# Tuning an antibody Fv against ribosomal protein uL24

The target was large ribosomal subunit protein uL24 from a Planctomycetaceae bacterium.

Target sequence: MAIRIKVGDMVKVLAGDDREEGRVTSINHATRMVVVEGMNKVKKSVRRSQKNPRGGKLDKEMPLPISRVQFLCPSCGKGTRLGARVNADKSKVRHCKKCKWEEEISPARSN

Starting Fv, numbered sequentially along each chain: VH: EVHLVESGGGLVQPGRSLRLSCAASGFTFSSYWMHWVRQAPGKGLEWVSDINPESDQIGYADSVKGRFTVSRDNAKNSLYLQMNSLRGEDTAIYYCAKKAVITRYGSGNAMAVWGQGTTVTVSS VL: DIQMTQSPILLSASVGDRVTITCRASQSVSYFLNWYQQRTNGSPRLLIYAANRLHSGVPSRFSGSGSGTDFTLTINSLQPDDEADYYCQQSLGGDPTTFGAGTRLEIK

Computed backbone of the complex, before any changes:
Amino acid sequence: MAIRIKVGDMVKVLAGDDREEGRVTSINHATRMVVVEGMNKVKKSVRRSQKNPRGGKLDKEMPLPISRVQFLCPSCGKGTRLGARVNADKSKVRHCKKCKWEEEISPARSN
Amino acid sequence: EVHLVESGGGLVQPGRSLRLSCAASGFTFSSYWMHWVRQAPGKGLEWVSDINPESDQIGYADSVKGRFTVSRDNAKNSLYLQMNSLRGEDTAIYYCAKKAVITRYGSGNAMAVWGQGTTVTVSS
Amino acid sequence: DIQMTQSPILLSASVGDRVTITCRASQSVSYFLNWYQQRTNGSPRLLIYAANRLHSGVPSRFSGSGSGTDFTLTINSLQPDDEADYYCQQSLGGDPTTFGAGTRLEIK
């Protein structure tokens, strides 16, 4: 299954607040996981204890399943699933399913 | 080279119908959104309608909804505009246009190639 | 609908001049702003897309700038063939896509 989201895309996390948006920084195609800037942070932290009474956190952005994010369309501003089509000239296009935004993802074959 | 040629314009009375055609050549017509845009005499450009490659996404300007119908025949490389219940304010040059598809930033509805237009005059 | 306001309506300039045309949207259109040229008795021709991207075959003396609501088309070193009407268009993915009323550029 082809992943239609690209590194550099803005995405919206489906669980939680509708305003949680971030830029995709990496994609693992084999695991179908994405890393989103500012999202899915885990605390690599030292708990408050007698040895470390201050405690602290060290935020690390962890991968999310791609099924938990939607492409944030730069045109309509909505979270959307991307459509795709392969045209008769073999060019490939991804598109917003909620508005008319589209982007060529591979060129037509010479013919 | 890419060409779009409109036809079917003419002088008609209010309330009558016309069917415009746009013949496409020099590109894979079936791969692109197509648009109709009109220009009243001495006026600016007004988008009228568009249609996607599969004919399953279609848009109309409010001024023409219910009166105009856009269609395409990909086997004939042709775009059509059926214009019913014509009014004086529909008098214009009608252009067909091919949408740009852009590899880097997405285009929305930029119109890369335009025909020469066909003139519709609605007059009693 | 998103209204596009162009200024000036009429611009008169000489060959070699630098001219600017502005376009203001009634609400943000991000970078989805295109510029077209229409010579007398001609069809519109795409010049600039995505606010600042030069369309293929357009001379580099044309440039675009802006984002959000305020946009500018600039023509450096004006040529006689640049005499035309110029239109901006917002191309957000919703209906309708809308054009400015146009700017007529006259060459002295």

All structures were computed, and the binding outcomes were predictions drawn from them, not measurements.

## Variant 1

Heavy E54G and S107L replaced residues that grazed target R85 and E102, respectively. Predicted binding was reduced relative to the starting design, which remained the reference. The model could not place the variant confidently, leaving the cause unclear.

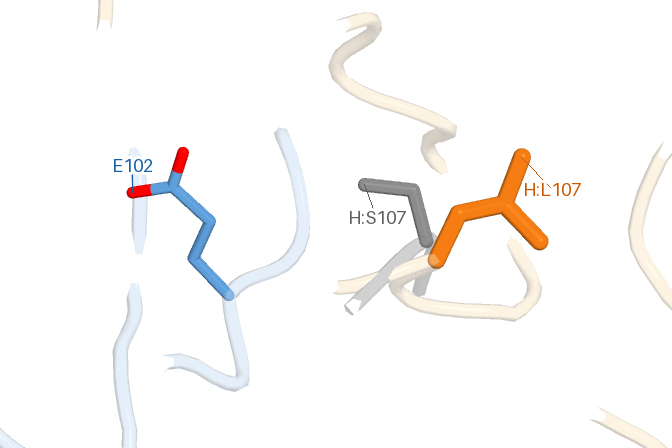
Heavy S107L beside target E102, with the old side chain gray, the new one orange and target residues blue. Throughout, dashed lines are the polar contacts of just the one model drawn; some don't hold up in repeat predictions, and the text doesn't count them.

## Variant 2

Heavy K99R altered a lysine that salt-bridged target E102 and hydrogen-bonded to the target K100 backbone. Alongside came heavy Y105T, where tyrosine brushed target W101 and E103, and light L92I, where leucine rested against target S75. The trio came out far behind in the prediction. With no reliable pose, no single substitution could be blamed.

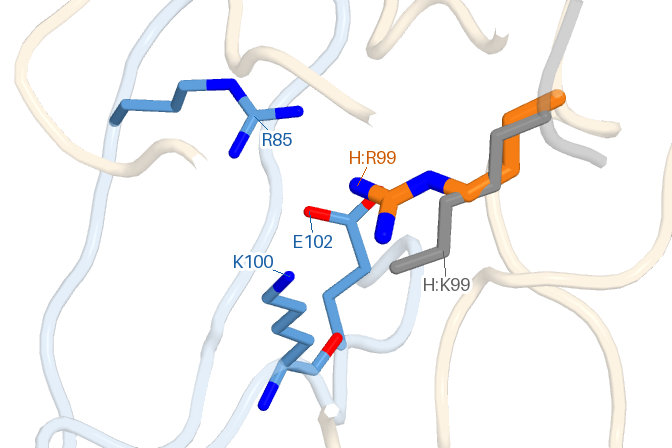
Heavy K99R, overlaid on the reference pose, near target R85, K100 and E102.

## Variant 3

Heavy S30G and Q57W changed residues that just reached target A88 and C99, respectively. Predicted binding improved, and this became the reference. Heavy G30 only skimmed target N87, but heavy W57 lay across target K97, K98, C99 and K100. Its broad ring, well suited to the hydrocarbon stems of lysines, plausibly contributed, although neither substitution was tested alone.

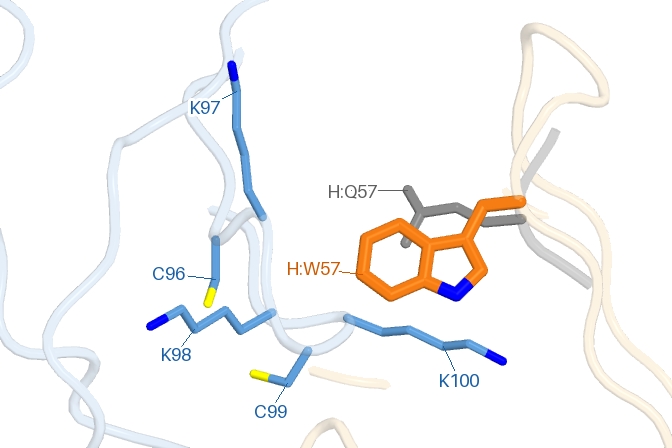
Heavy Q57W with target residues C96 through K100.

## Variant 4

Light F32I replaced a ring nestled against target P74, S75 and W101. Light G93S added a side chain where the backbone hydrogen-bonded to target S75 and K100. Together they were predicted to weaken binding greatly, and no dependable pose emerged. Isoleucine may have covered less surface, or serine may have strained a loop that relied on glycine's flexibility.

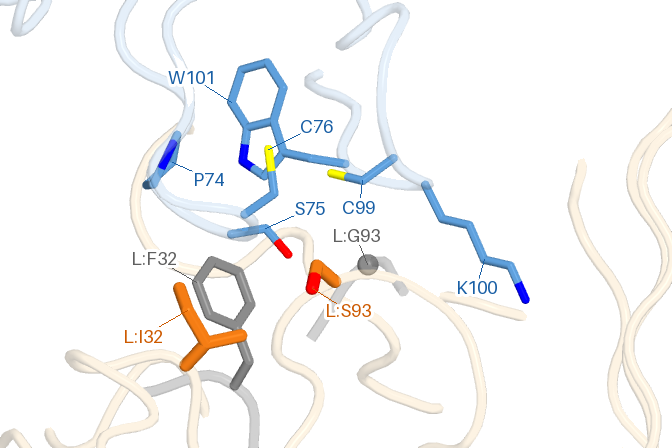
Light G93S and F32I near target P74, S75, K100 and W101.

## Variant 5

Heavy T28N changed a threonine sitting against target A88 and D89, while heavy G106N changed a glycine whose backbone hydrogen-bonded to target W101. By the model, this variant was much less likely to bind. Its placement was too uncertain to show why.

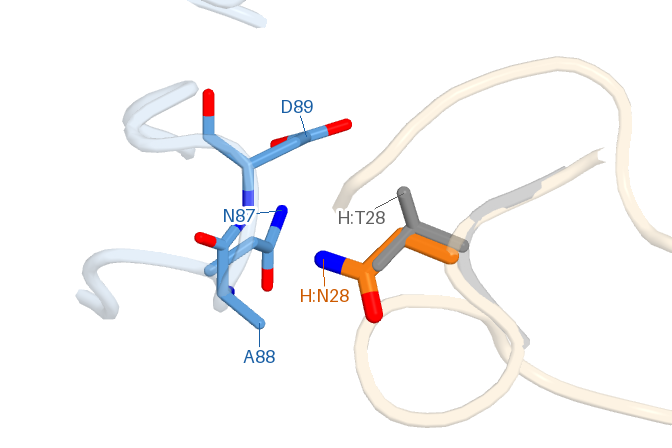
Heavy T28N, overlaid on the reference pose, beside target N87, A88 and D89.

## Variant 6

Heavy S31E and S107Y enlarged two serines. The first touched target N87 and hydrogen-bonded through its backbone to target R85; the second shared a backbone hydrogen bond with target E102. The pair was expected to hurt binding. Heavy E31 added a hydrogen bond to the target A88 backbone, but heavy Y107 only grazed target E102. The lost backbone pairing, or a new acid near target D89, may have outweighed the gains.

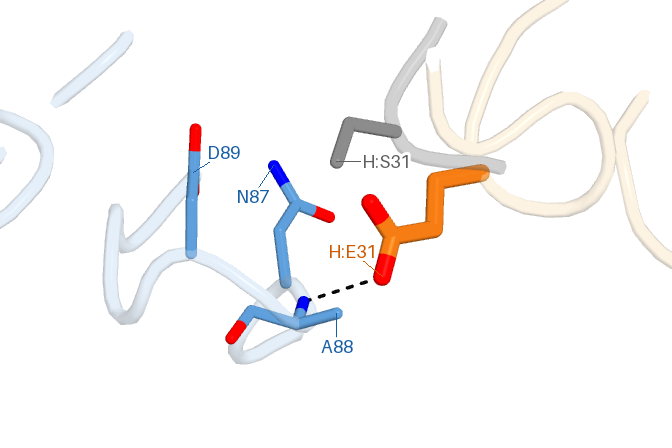
Heavy S31E with target N87, A88 and D89.

## Variant 7

Heavy E54Q, I102V and G108P changed residues in faint contact with target R85, E103 and K100, respectively. The combination came out ahead in the prediction and became the reference. Heavy P108 settled against target K100 and W101, while heavy Q54 and V102 remained peripheral. Heavy S31 traded its hydrogen bond to target R85 for one to D89. Proline may have stiffened CDR-H3 while adding nonpolar contact, but its share of the gain was not isolated.

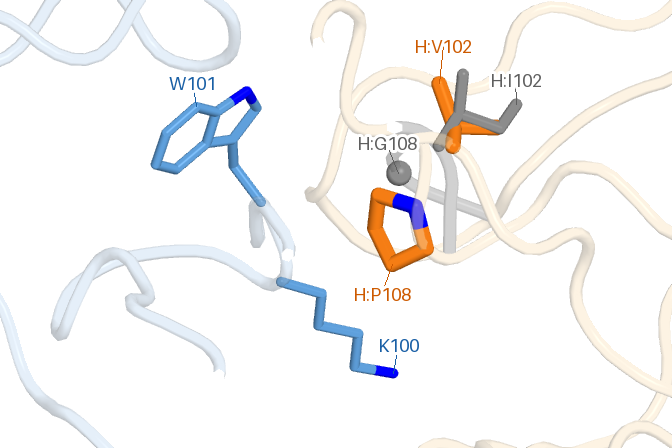
Heavy G108P and I102V with target K100 and W101.

## Variant 8

Heavy W33Y replaced a tryptophan that leaned on target K100 and hydrogen-bonded to E102, while heavy Q54E restored the acid at a glancing contact with target R85. Predicted binding fell sharply. Heavy Y33 touched target K100 and E102 without that hydrogen bond, and heavy S31 lost its bonds to target D89. New CDR-H3 contacts apparently could not compensate, suggesting that the indole's size and hydrogen-bond geometry mattered.

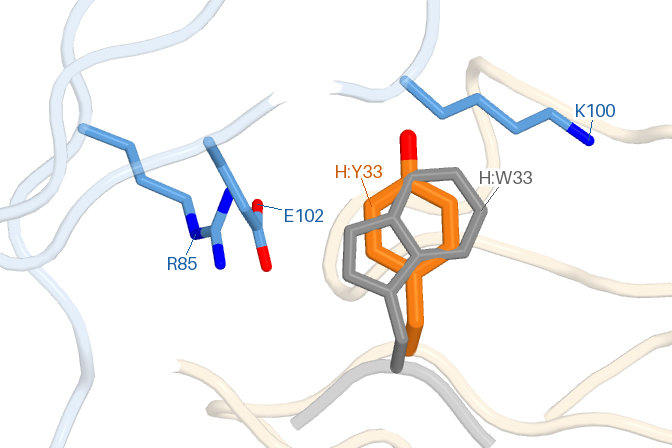
Heavy W33Y among target R85, K100 and E102.

## Variant 9

Light G93T and G94Y replaced consecutive glycines, the first hydrogen-bonded to target S75 and K100, the second just touching target C99. They were predicted to weaken binding severely. No trustworthy pose resulted, but as in variant 4, this stretch of CDR-L3 may have lacked room for side chains.

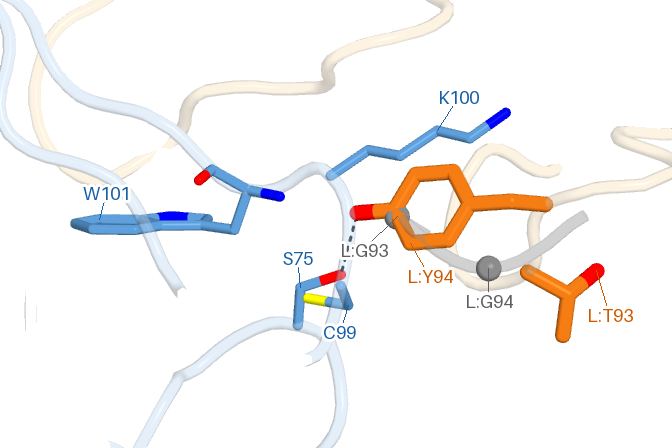
Light G93T and G94Y near target S75, C99, K100 and W101.

## Variant 10

Heavy W33L removed the indole that engaged target K100 and E102. Heavy V102M and light G94T changed marginal contacts with target E104 and C99, respectively. The prediction put this variant far behind. Heavy M102 reached target V93 and E102, but heavy L33 scarcely met target K100 and could offer no side-chain hydrogen bond. Losing the tryptophan again seemed a likely cost.

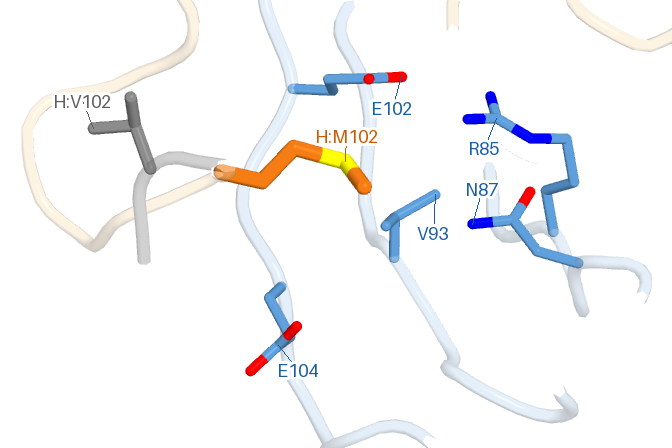
Heavy V102M with target V93, E102 and E104.

## Variant 11

Light F32L removed the ring against target P74, S75 and W101, while light L92F introduced one beside target S75. Predicted binding was greatly reduced. Light F92 covered target P74, S75 and C76, but light L32 kept only target S75, and light G93 lost its backbone bond to target K100. The relocated ring did not reach target W101, which may have made it a poor replacement.

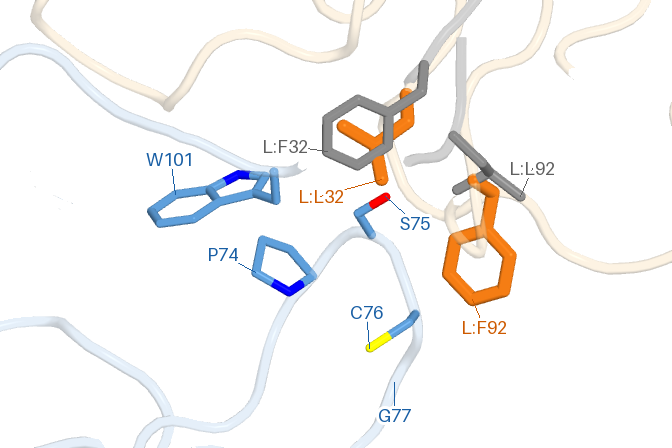
Light F32L and L92F around target P74, S75, C76 and W101.

## Variant 12

Heavy K99G deleted the side chain salt-bridging target E102, and heavy N109L replaced a residue with no lasting target contact. The pair was predicted to strengthen binding and became the reference. Heavy G99 made no consistent contact, but heavy L109 met target K100, heavy W33 packed against target E102, and heavy V102 gained a backbone hydrogen bond with target E104. Removing the lysine may have made room for a closer fit worth more than the salt bridge, though the two substitutions were never separated.

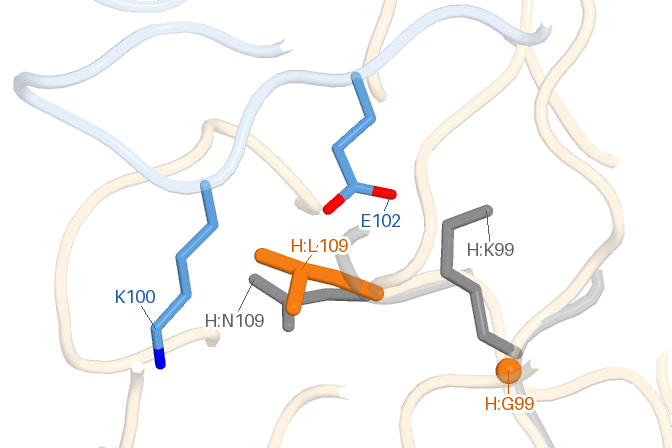
Heavy K99G and N109L beside target K100 and E102.

## Variant 13

Light S30N changed a serine without stable target contact, and light L92F enlarged the leucine against target S75. The model rated this variant less likely to bind. Light N30 hydrogen-bonded to the target P74 backbone, and light F92 added target C76. However, light G93 switched its backbone pairing from target K100 to S75, possibly a poor trade.

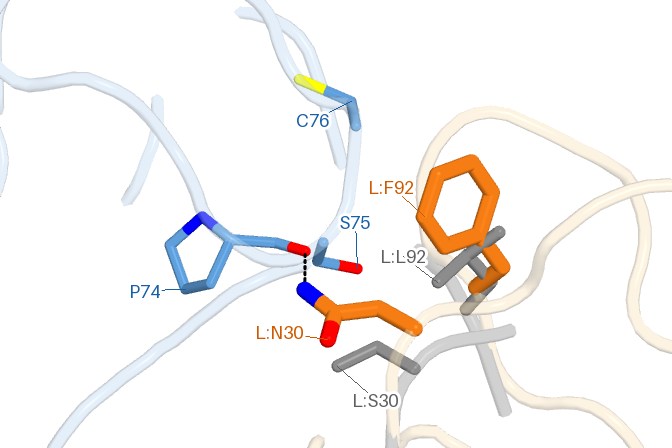
Light L92F and S30N with target P74, S75 and C76.

## Variant 14

Heavy T28R, W33L and V102I altered three contact points: threonine against target A88 and D89, tryptophan against target K100 and E102, and valine along target E102 through E104. They were expected to hurt binding badly, and no clear pose emerged. The result fit the earlier tryptophan losses, though any of the three could have contributed.

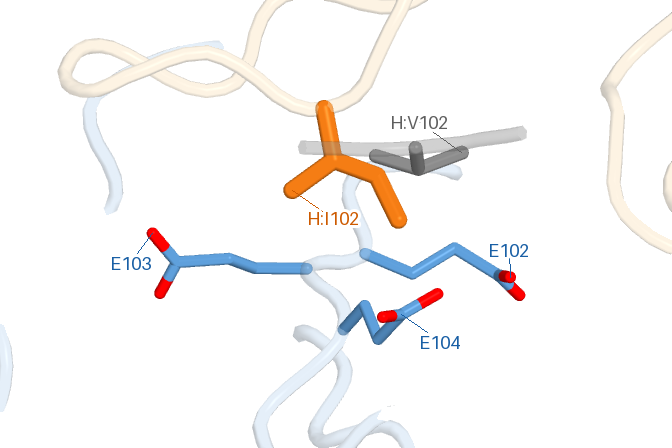
Heavy V102I alongside target E102, E103 and E104.

## Variant 15

Heavy P108R replaced a proline by then resting on target E102, and light F32V shrank the side chain against target P74, S75 and W101. Predicted binding dropped steeply. Heavy R108 touched target K100 and E102 and hydrogen-bonded to the former's backbone, but light V32 lost steady contact altogether. Uncovering that largely nonpolar patch probably cost more than arginine could return.

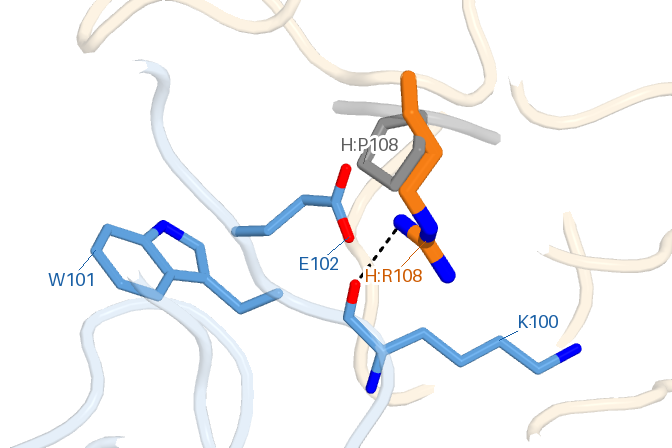
Heavy P108R near target K100, W101 and E102.

## Variant 16

Heavy Y105R changed a residue with no persistent target contact, while light L92F again replaced the leucine on target S75. The variant came out behind in the prediction. Heavy R105 stayed unengaged, and light F92 touched target S75 and C76. These contacts did not explain the decline.

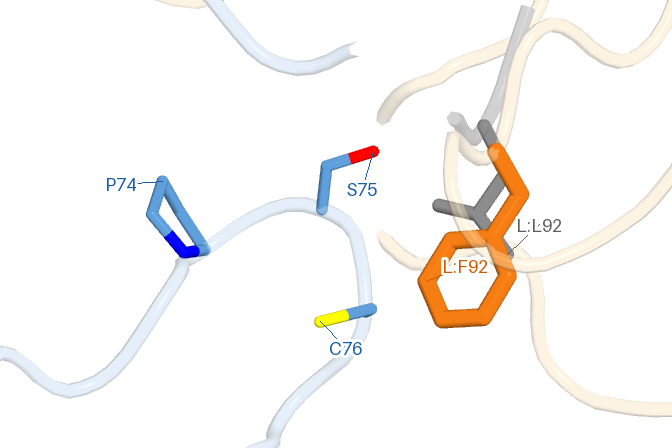
Light L92F beside target P74, S75 and C76.

## Variant 17

Light Y31I, L92S and G93W replaced a tyrosine grazing target P74, the leucine on target S75, and the glycine bonded to target S75 and K100. They were predicted to weaken binding substantially. Light I31 had no steady contact, and light S92 made a backbone hydrogen bond to target S75. Light W93 lost both of glycine's bonds, suggesting again that a side chain here disturbed the close backbone approach.

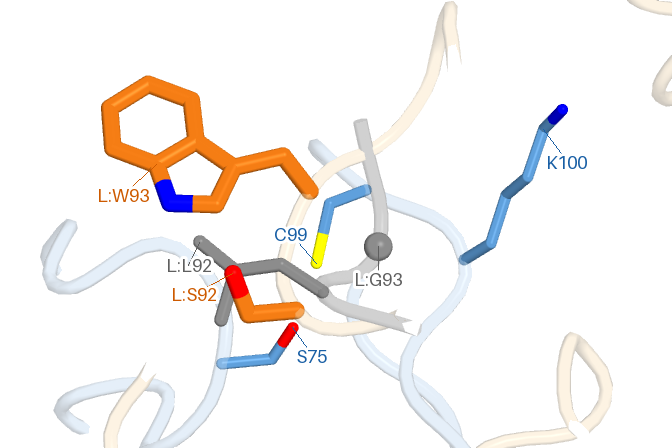
Light G93W and L92S with target S75, C99 and K100.

## The final design

Variant 12 was the best overall, far ahead of the start in predicted binding, with a moderately confident modeled interface. It carried heavy S30G, E54Q, Q57W, K99G, I102V, G108P and N109L, and an unchanged light chain.

Final sequence: VH: EVHLVESGGGLVQPGRSLRLSCAASGFTFGSYWMHWVRQAPGKGLEWVSDINPQSDWIGYADSVKGRFTVSRDNAKNSLYLQMNSLRGEDTAIYYCAKGAVVTRYGSPLAMAVWGQGTTVTVSS VL: DIQMTQSPILLSASVGDRVTITCRASQSVSYFLNWYQQRTNGSPRLLIYAANRLHSGVPSRFSGSGSGTDFTLTINSLQPDDEADYYCQQSLGGDPTTFGAGTRLEIK

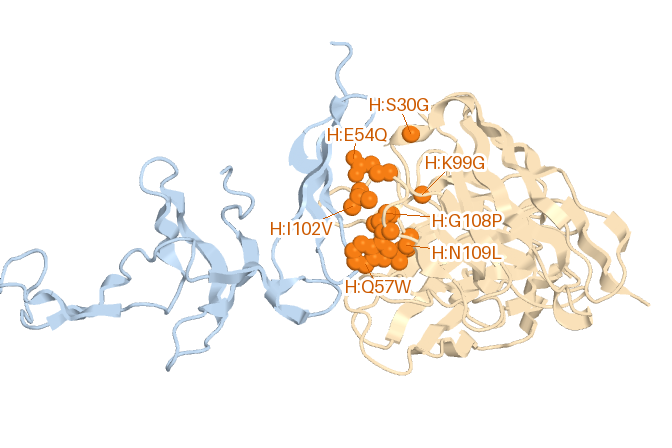
The final complex, with the target pale blue, the binder pale orange and side chains that differ from the start as orange spheres.

## What this target wants

The predictions favored surrounding target K100 with acids for its charge (heavy D50 and light D95) and large nonpolar side chains for packing (heavy W33, W57 and L109). Heavy W33 also hydrogen-bonded to target E102. Further along that target strand, E103 formed a salt bridge with heavy R104, and E104 paired with the backbone of heavy V102.

On the flanks, the favored design kept small polar residues, heavy T28 and S31, against target N87 through D89. It also kept an aromatic ring at light F32 for target P74, S75 and W101, and a glycine at light G93 for backbone bonds to target S75 and K100.

The predictions argued against shrinking heavy W33 or light F32, giving light G93 a side chain, or enlarging light L92 to phenylalanine. Every such variant fell behind, although always with other substitutions present, and extra contacts elsewhere never made up the difference.